Biochemist: The target is a SinR family protein from Gammaproteobacteria.

Target sequence: MKVYQINYDLRNQRDYERLHEKIQSLGNWAHVLNSCWIIESNMTAAQIRNALAAVMDHDDGLLVTRLTGEAAWDNLDQDGTLNSWLKSTLSNAA

Starting nanobody, numbered sequentially along the chain: QVQLVESGGGLVQAGGSLRLSCAASRRLTAIDESAWFRQAPGKEREFVAKIKYFSGTTTYGDSVKGRFTISRDNAEYLVYLQMDSLKPEDTAVYYCAAYRLVFSRNPNPGFNYWGQGTQVTVSS

Backbone model:
């Protein structure tokens, strides 16, 4: 199971709902920041990019990065459930 | 620790207008929906309006449709309720709420963040 960070900029036509639904269909996910998601998937980065680009405009920005597990963060949630999810998920990144 | 804070409430004559604002006490990101609810004395809490934060899609309660408008500022977490053609029946404490669906299998469905409320009083 691979772990990816997804970042995007929707620029002109901003159909966030279609993009969010597509991201959620790709595997276990966390919506970490407004335009930043982490997912678990067996897909390659290129396959993930192609799936997301299909519901985005050609001038939107998109970056898909495979994670190695080392990470630090601040001020992501109030109750610690996202923190626990991140620690568990990132420990499985390789 | 994040609290939503309402402002803009007060006393207004029937037929008048008010604009309510809702801000977060510290930075709040990845919000899916924001909403306004109201509660008059002795009544149950009533849904007023909601907005899907990213798409801007809005839904209104039947009693306020056509008179109230919910909106938000994309640059910061700020949510507004424009209330026009106010009636004495609109008198209530108005609450701001937000829902964040953070990860798959979120164990806490429903609105996660609430304000303490602001009083709106509409006089004849």
């Amino acid at each position: 199971m691979k772990v990816y960070q997804i970042n995007y900029d929707l620029r002109n036509q901003r159909d966030y709902e279609r993009l969010h639904e597509k991201i959620q269909s790709l595997g276990n996910w966390a919506h970490v920041l407004n335009s930043c998601w982490i997912i678990e998937s067996n897909m390659t980065a290129a396959q993930i990019r192609n799936a997301l680009a299909a519901v985005m405009d050609h001038d939107d920005g998109l970056l898909v990065t495979r994670l190695t597990g080392e990470a630090a963060w601040d001020n992501l949630d109030q109750d610690g459930t996202l923190n626990s999810w991140l620690k568990s998920t990132l420990s499985n990144a390789a | 620790q994040v609290q939503l804070v309402e402002s803009g409430g007060g006393l207004v004559q029937a037929g008048g207008s008010l604009r309510l604002s809702c801000a977060a006490s510290r930075r709040l990101t990845a919000i899916d929906e924001s909403a306004w609810f109201r509660q008059a004395p002795g009544k149950e809490r009533e849904f007023v309006a909601k907005i899907k934060y990213f798409s801007g899609t809005t839904t209104y309660g039947d009693s306020v449709k056509g008179r109230f408008t919910i909106s938000r500022d994309n640059a910061e977490y700020l949510v507004y309720l424009q209330m026009d053609s106010l009636k004495p029946e609109d008198t209530a404490v108005y609450y701001c709420a937000a829902y964040r669906l953070v990860f798959s299998r979120n164990p806490n469905p429903g609105f996660n963040y609430w304000g303490q409320g602001t009083q709106v009083t509409v006089s004849s």

Structural biologist: All the structures and effects of edits we discuss come from computational prediction, not measurement.

Biochemist: The first trial is F103V. In the binder's CDR3, F103 rests against target A30, T81, L82 and W85. Would you predict a stronger or weaker binder?

Structural biologist: Stronger, so this becomes the current lead. Valine keeps target A30, L82 and W85, losing T81. This hydrophobic patch may accommodate a compact, branched side chain more easily than a ring.

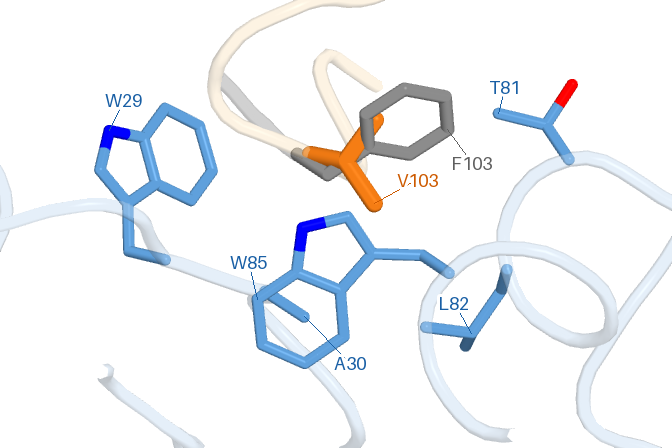
F103V beside target A30, T81, L82 and W85, with the old side chain gray, the new one orange and target residues blue. Dashes in these pictures mark polar contacts in a single prediction; only those that persist from model to model count as bonds in the text.

Biochemist: Y113, also in CDR3, lies against target Q78. Is Y113W predicted to be deleterious to binding?

Structural biologist: Yes, deleterious. Tryptophan still meets Q78. Binder A30 gains target L33 and V103 gains T81, while binder T29 loses N34. The larger ring may shift the binder without finding a new partner itself.

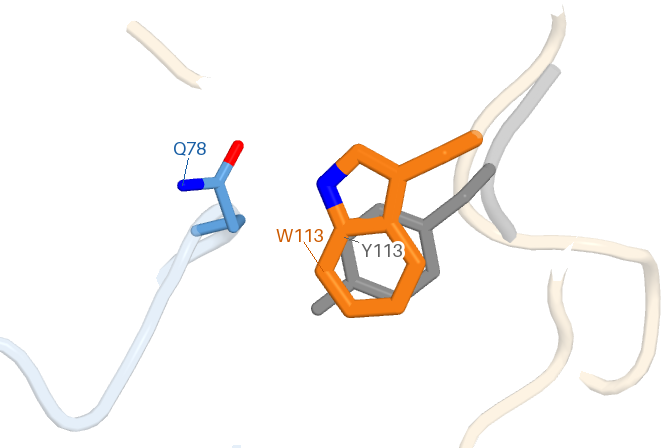
Y113W beside target Q78.

Biochemist: V102 in CDR3 touches target T81 and L82 and makes a backbone-to-backbone hydrogen bond with H31. Is V102L expected to keep, gain or lose binding?

Structural biologist: Likely to keep it, and the current lead stays. Leucine retains the H31 bond and L82, while the T81 contact passes to binder V103. The two aliphatic side chains seem to do much the same job.

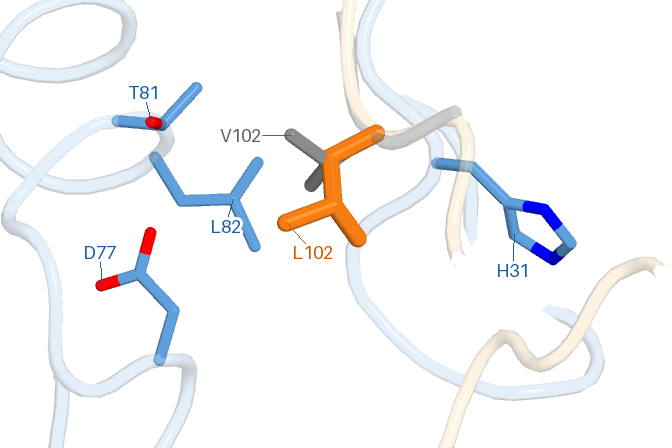
V102L with target H31, D77, T81 and L82.

Biochemist: T29I/V102W changes that same valine along with T29 in CDR1, which touches target N34. Is it a predicted upgrade over the current lead?

Structural biologist: No, it's a downgrade. The binder can't be placed reliably, so there are no new contacts to trust. Tryptophan may be too bulky at 102, but T29I could equally be responsible.

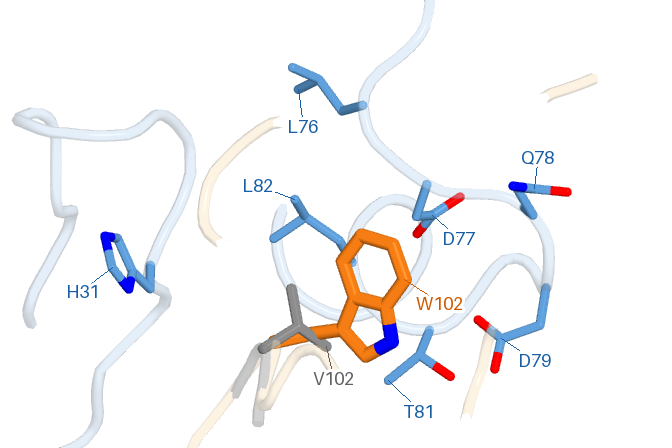
V102W with target H31, T81, L82 and nearby residues.

Biochemist: A30V/V102L pairs the leucine with an edit in CDR1, where binder A30 touches target H31 and hydrogen-bonds to N34 through its backbone. Is this variant predicted to hold the target as well as before?

Structural biologist: Yes, and even better, so both edits carry forward. V30 keeps H31 and reaches target L33, though the N34 bond drops out here. Binder T29 also loses N34, and V103 trades L82 for T81. Since V102L alone is neutral, the gain probably comes from A30V adding hydrophobic surface against L33.

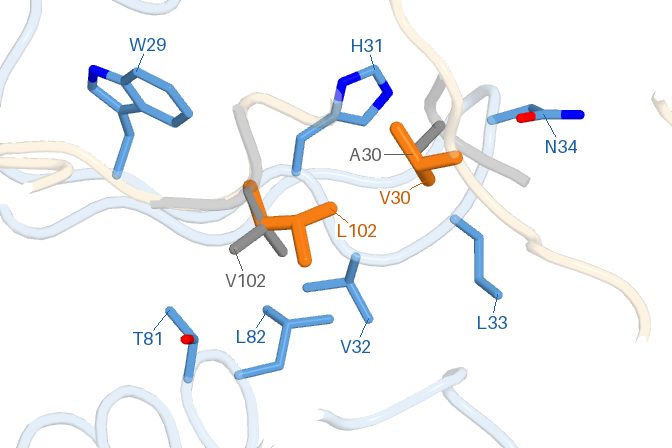
A30V/V102L with target H31, L33, N34, T81 and L82.

Biochemist: Binder I31 and D32, in CDR1, have no consistent contact with the target. With I31V/D32T, would you call the predicted binding stronger or weaker?

Structural biologist: Stronger, and this is now the current lead. Neither new residue settles against the target, but the backbone of framework residue V2 hydrogen-bonds to target Q78, T29 regains N34, and R100 bonds to the backbone of target L76. The effect may be indirect, through loop shape, and I can't assign it to either edit.

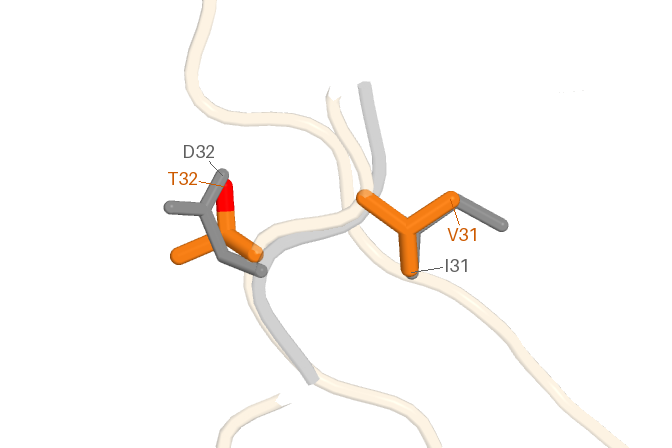
I31V/D32T, with no target residue close enough to be drawn.

Biochemist: In the current lead, V30 touches target H31 and L33 and again has its backbone bond to N34. L101 in CDR3 leans on target W29. Is V30A/L101I expected to harm binding?

Structural biologist: Yes, it is harmful. Alanine keeps H31 and N34 but loses L33, isoleucine still meets W29, and binder R26 gains a hydrogen bond to target N75. That fits the idea that L33 matters, although L101I may contribute.

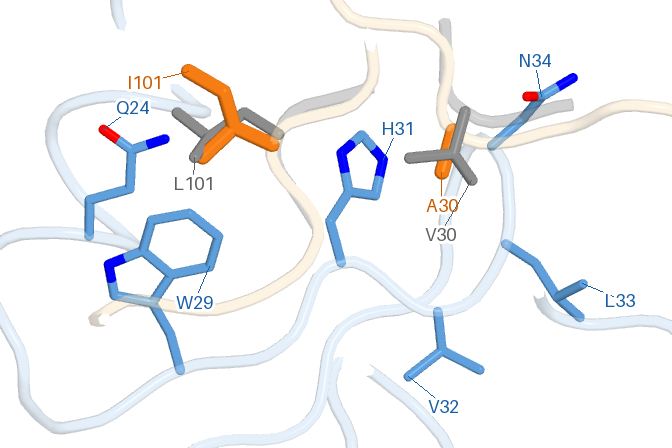
V30A/L101I with target W29, H31, L33 and N34.

Biochemist: L101 sits against target W29, and L102 touches L82 and bonds to the H31 backbone. Should L101I/L102I keep, gain or lose binding?

Structural biologist: Likely to lose a great deal. Both isoleucines retain those contacts, so the contacts don't explain it. Adjacent β-branched residues might strain the loop, but that is conjecture.

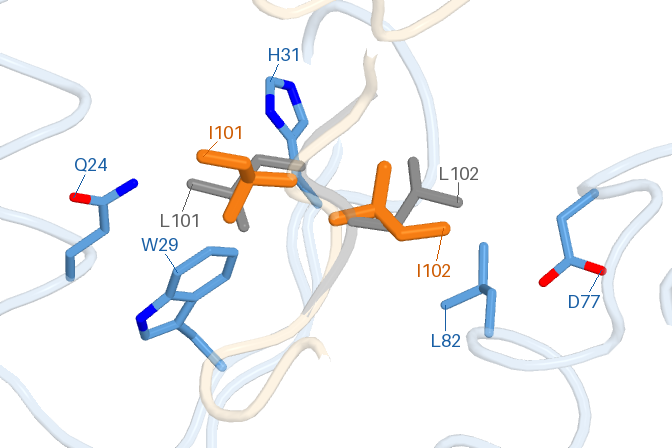
L101I/L102I with target W29, H31 and L82.

Biochemist: R100 in CDR3 hydrogen-bonds to the backbone of target L76. Does R100G come out as an upgrade for predicted binding?

Structural biologist: No, it's a large downgrade. Glycine makes no lasting contact, binder T29 moves from target N34 to L76, and V30 loses its N34 bond. Arginine's long hydrogen-bond donor probably anchors this region, and glycine may also loosen the loop.

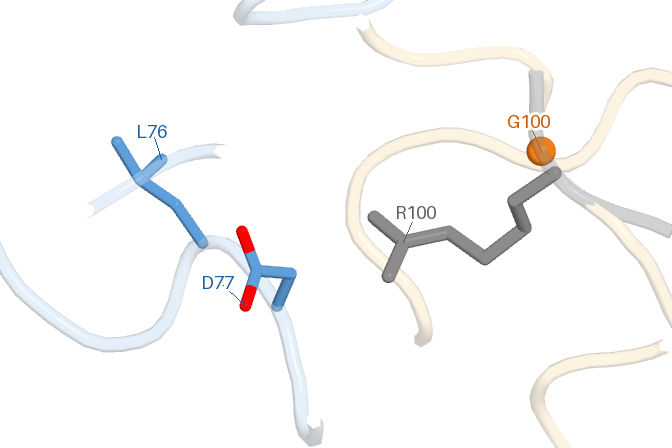
R100G with target L76 and D77.

Biochemist: F54 in CDR2 nestles among target Y16, H20, H31 and N34. Is F54L modelled to hold on as well as before?

Structural biologist: No, it holds on less well. Leucine keeps Y16 and H20 but loses H31 and N34. A broad, flat ring seems better able to span this largely aromatic site.

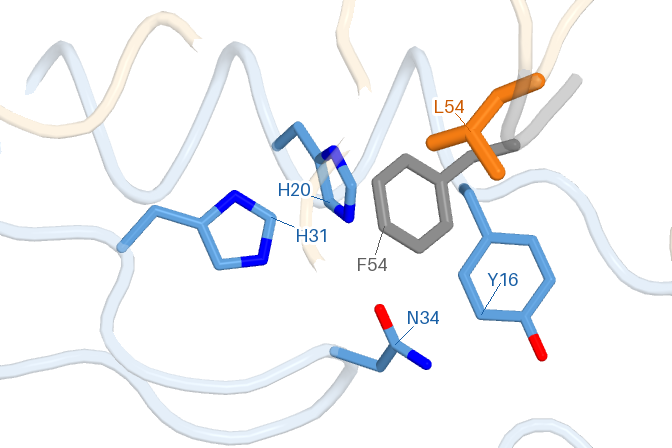
F54L with target Y16, H20, H31 and N34.

Biochemist: S104 in CDR3 hydrogen-bonds to target N28 and lies against W29, bonding to that residue's backbone through both its own backbone and its hydroxyl. Would S104T give a stronger or weaker binder in the prediction?

Structural biologist: Weaker. Threonine keeps those bonds and adds contact with N28 and W29. Binder L102 and P107 also reach target T81, and N108 bonds to D79. The added contacts don't account for a loss, though the extra methyl may crowd a spot suited to serine.

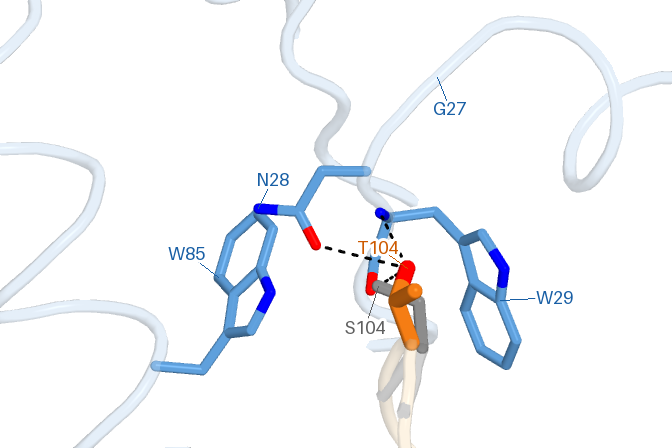
S104T with target G27, N28, W29 and W85.

Biochemist: S104M/Y113T replaces that serine by target N28 and W29, plus the tyrosine on Q78. Is it predicted to be deleterious?

Structural biologist: Yes, deleterious. Methionine touches N28 and W29 and keeps the backbone pairing, but the hydroxyl's bonds are gone. T113 only grazes Q78. Binder V2 loses its packing with Q78 and T29 loses N34, while P107 gains T81. Either edit could be the cause.

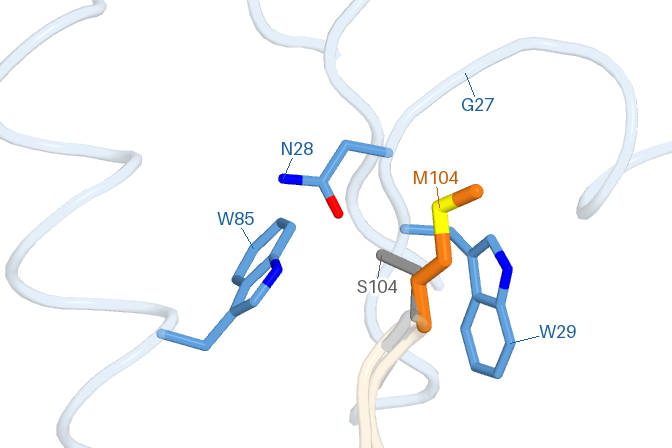
S104M with target G27, N28, W29 and W85.

Biochemist: L101 rests on target W29, and V103 on target A30, T81 and W85. Is L101N/V103I expected to keep, gain or lose binding?

Structural biologist: Likely to gain, and both edits join the current lead. N101 just brushes W29 and H31, while I103 keeps valine's partners. Isoleucine may fill the patch more fully, and a hydrophobic residue seems dispensable at 101, but neither edit is tested alone.

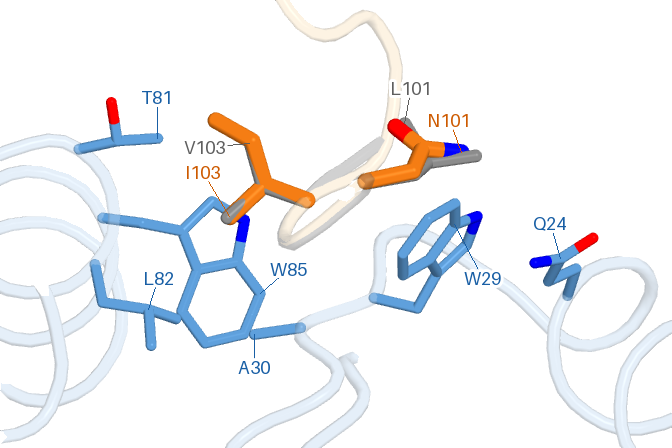
L101N/V103I with target W29, A30, T81 and W85.

Biochemist: In this background, F54 still contacts target Y16, H20, H31 and N34. Is F54L a predicted upgrade here?

Structural biologist: No, it's a downgrade. Leucine now retains only Y16, and binder V2 loses its packing with Q78. Again, the smaller side chain appears unable to cover the site.

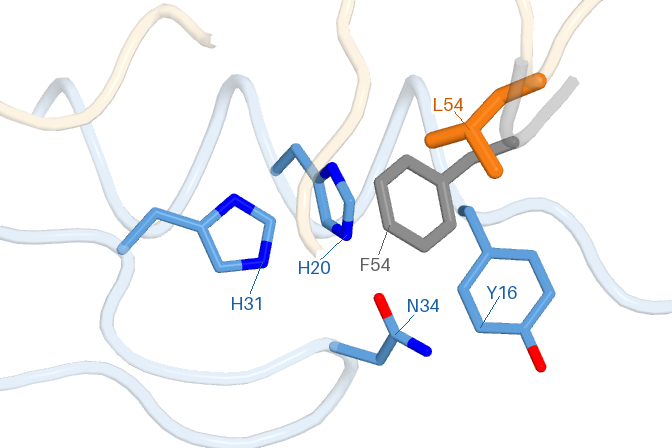
F54L with target Y16, H20, H31 and N34.

Biochemist: T29P/F54L combines that edit with a change to the threonine against target N34. Should it hold the target as well as the current lead?

Structural biologist: No, it is predicted to hold on far less well. Proline scarcely reaches N34, and leucine meets Y16, E17 and H20 but misses H31 and N34. The drop exceeds that of F54L alone, suggesting an added cost from proline, perhaps because it constrains CDR1.

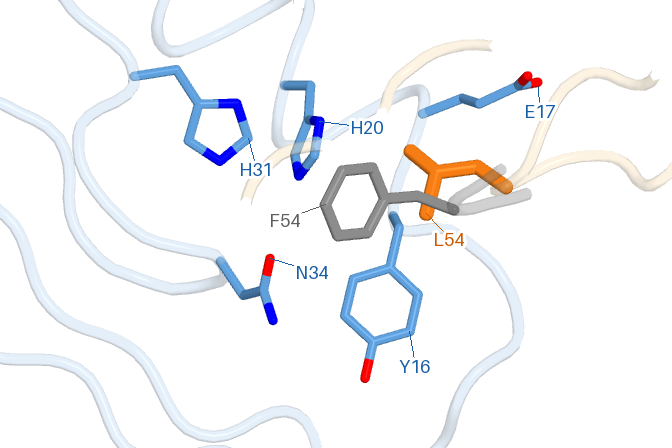
F54L with target Y16, E17, H20, H31 and N34.

Biochemist: Binder V30 touches target H31 and L33, with its backbone bonded to N34. Would V30W be a stronger or weaker binder, as modelled?

Structural biologist: Much weaker. Tryptophan lies against V32, L33 and N34, losing H31 and the backbone bond. Binder N101 gains W29, but the V2 bond to Q78 and the R100 bond to L76 disappear. The bulky ring probably pushes the binder out of position.

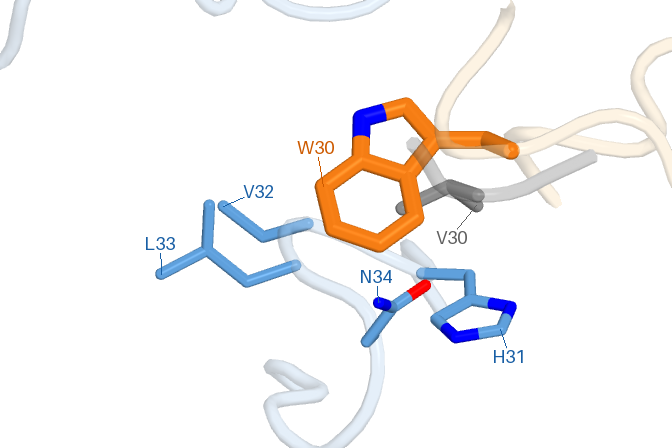
V30W with target H31, V32, L33 and N34.

Biochemist: L102 touches target L82 and bonds to the H31 backbone, while Y113 lies on Q78. Is L102G/Y113K expected to harm binding?

Structural biologist: Yes, severely, and no dependable binding arrangement emerges. Glycine removes a hydrophobic side chain and makes the backbone more flexible, while lysine replaces a ring with a charged chain. Either could matter.

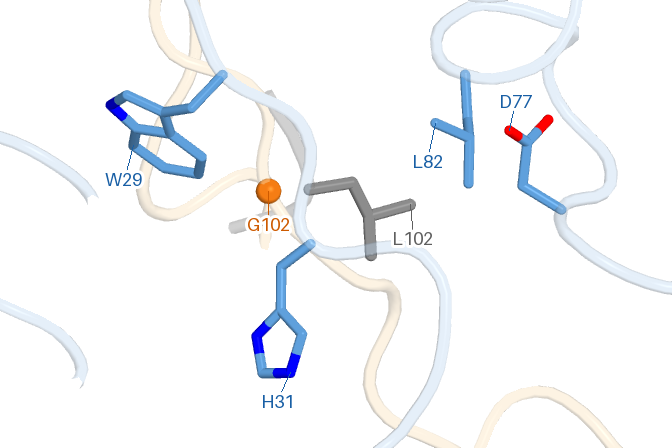
L102G with target W29, H31, D77 and L82.

Biochemist: Which design is best overall?

Structural biologist: The one carrying A30V/I31V/D32T/L101N/V102L/F103I. It is predicted to bind far better than the start, with a confidently modelled interface.

Final sequence: QVQLVESGGGLVQAGGSLRLSCAASRRLTVVTESAWFRQAPGKEREFVAKIKYFSGTTTYGDSVKGRFTISRDNAEYLVYLQMDSLKPEDTAVYYCAAYRNLISRNPNPGFNYWGQGTQVTVSS

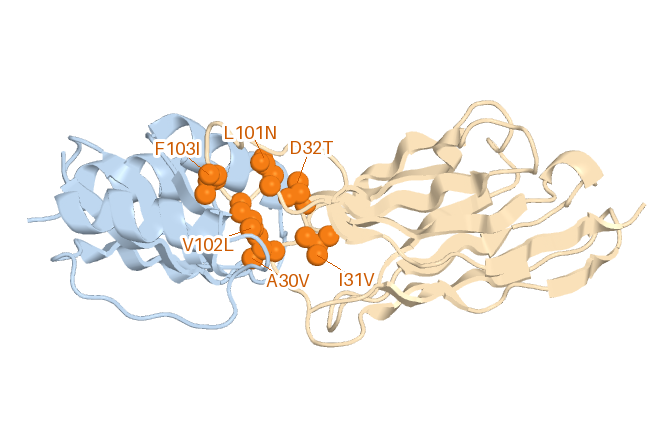
The final complex, with the target pale blue, the binder pale orange and side chains that differ from the start as orange spheres.

Biochemist: So what does this target want from a binder?

Structural biologist: The predictions favor a CDR3 that pairs its backbone with the target's strand, binder 102 with H31 and 104 with W29. They favor aliphatic side chains there: leucine or valine at 102 against target L82, and isoleucine or valine at 103 against target A30 and W85. Serine suits 104, bonding to N28 and W29, and arginine suits 100, reaching the L76 backbone.

Elsewhere, they favor valine at binder 30 against target H31 and L33, phenylalanine at 54 among Y16, H20, H31 and N34, and tyrosine at 113 on Q78. Binder K52's salt bridge to target E17 and R105's hydrogen bond to N28 are present but untested. Binder 31 and 32 are worth varying even without direct contact.

The predictions argue against tryptophan at 30 or 113, leucine at 54, glycine at 100, threonine at 104 and probably proline at 29. Glycine or tryptophan at 102, methionine at 104 and the isoleucine pair at 101 and 102 are also suspect, though seen only in combined edits. Close fit and preserved backbone hydrogen bonds appear to matter more than added bulk.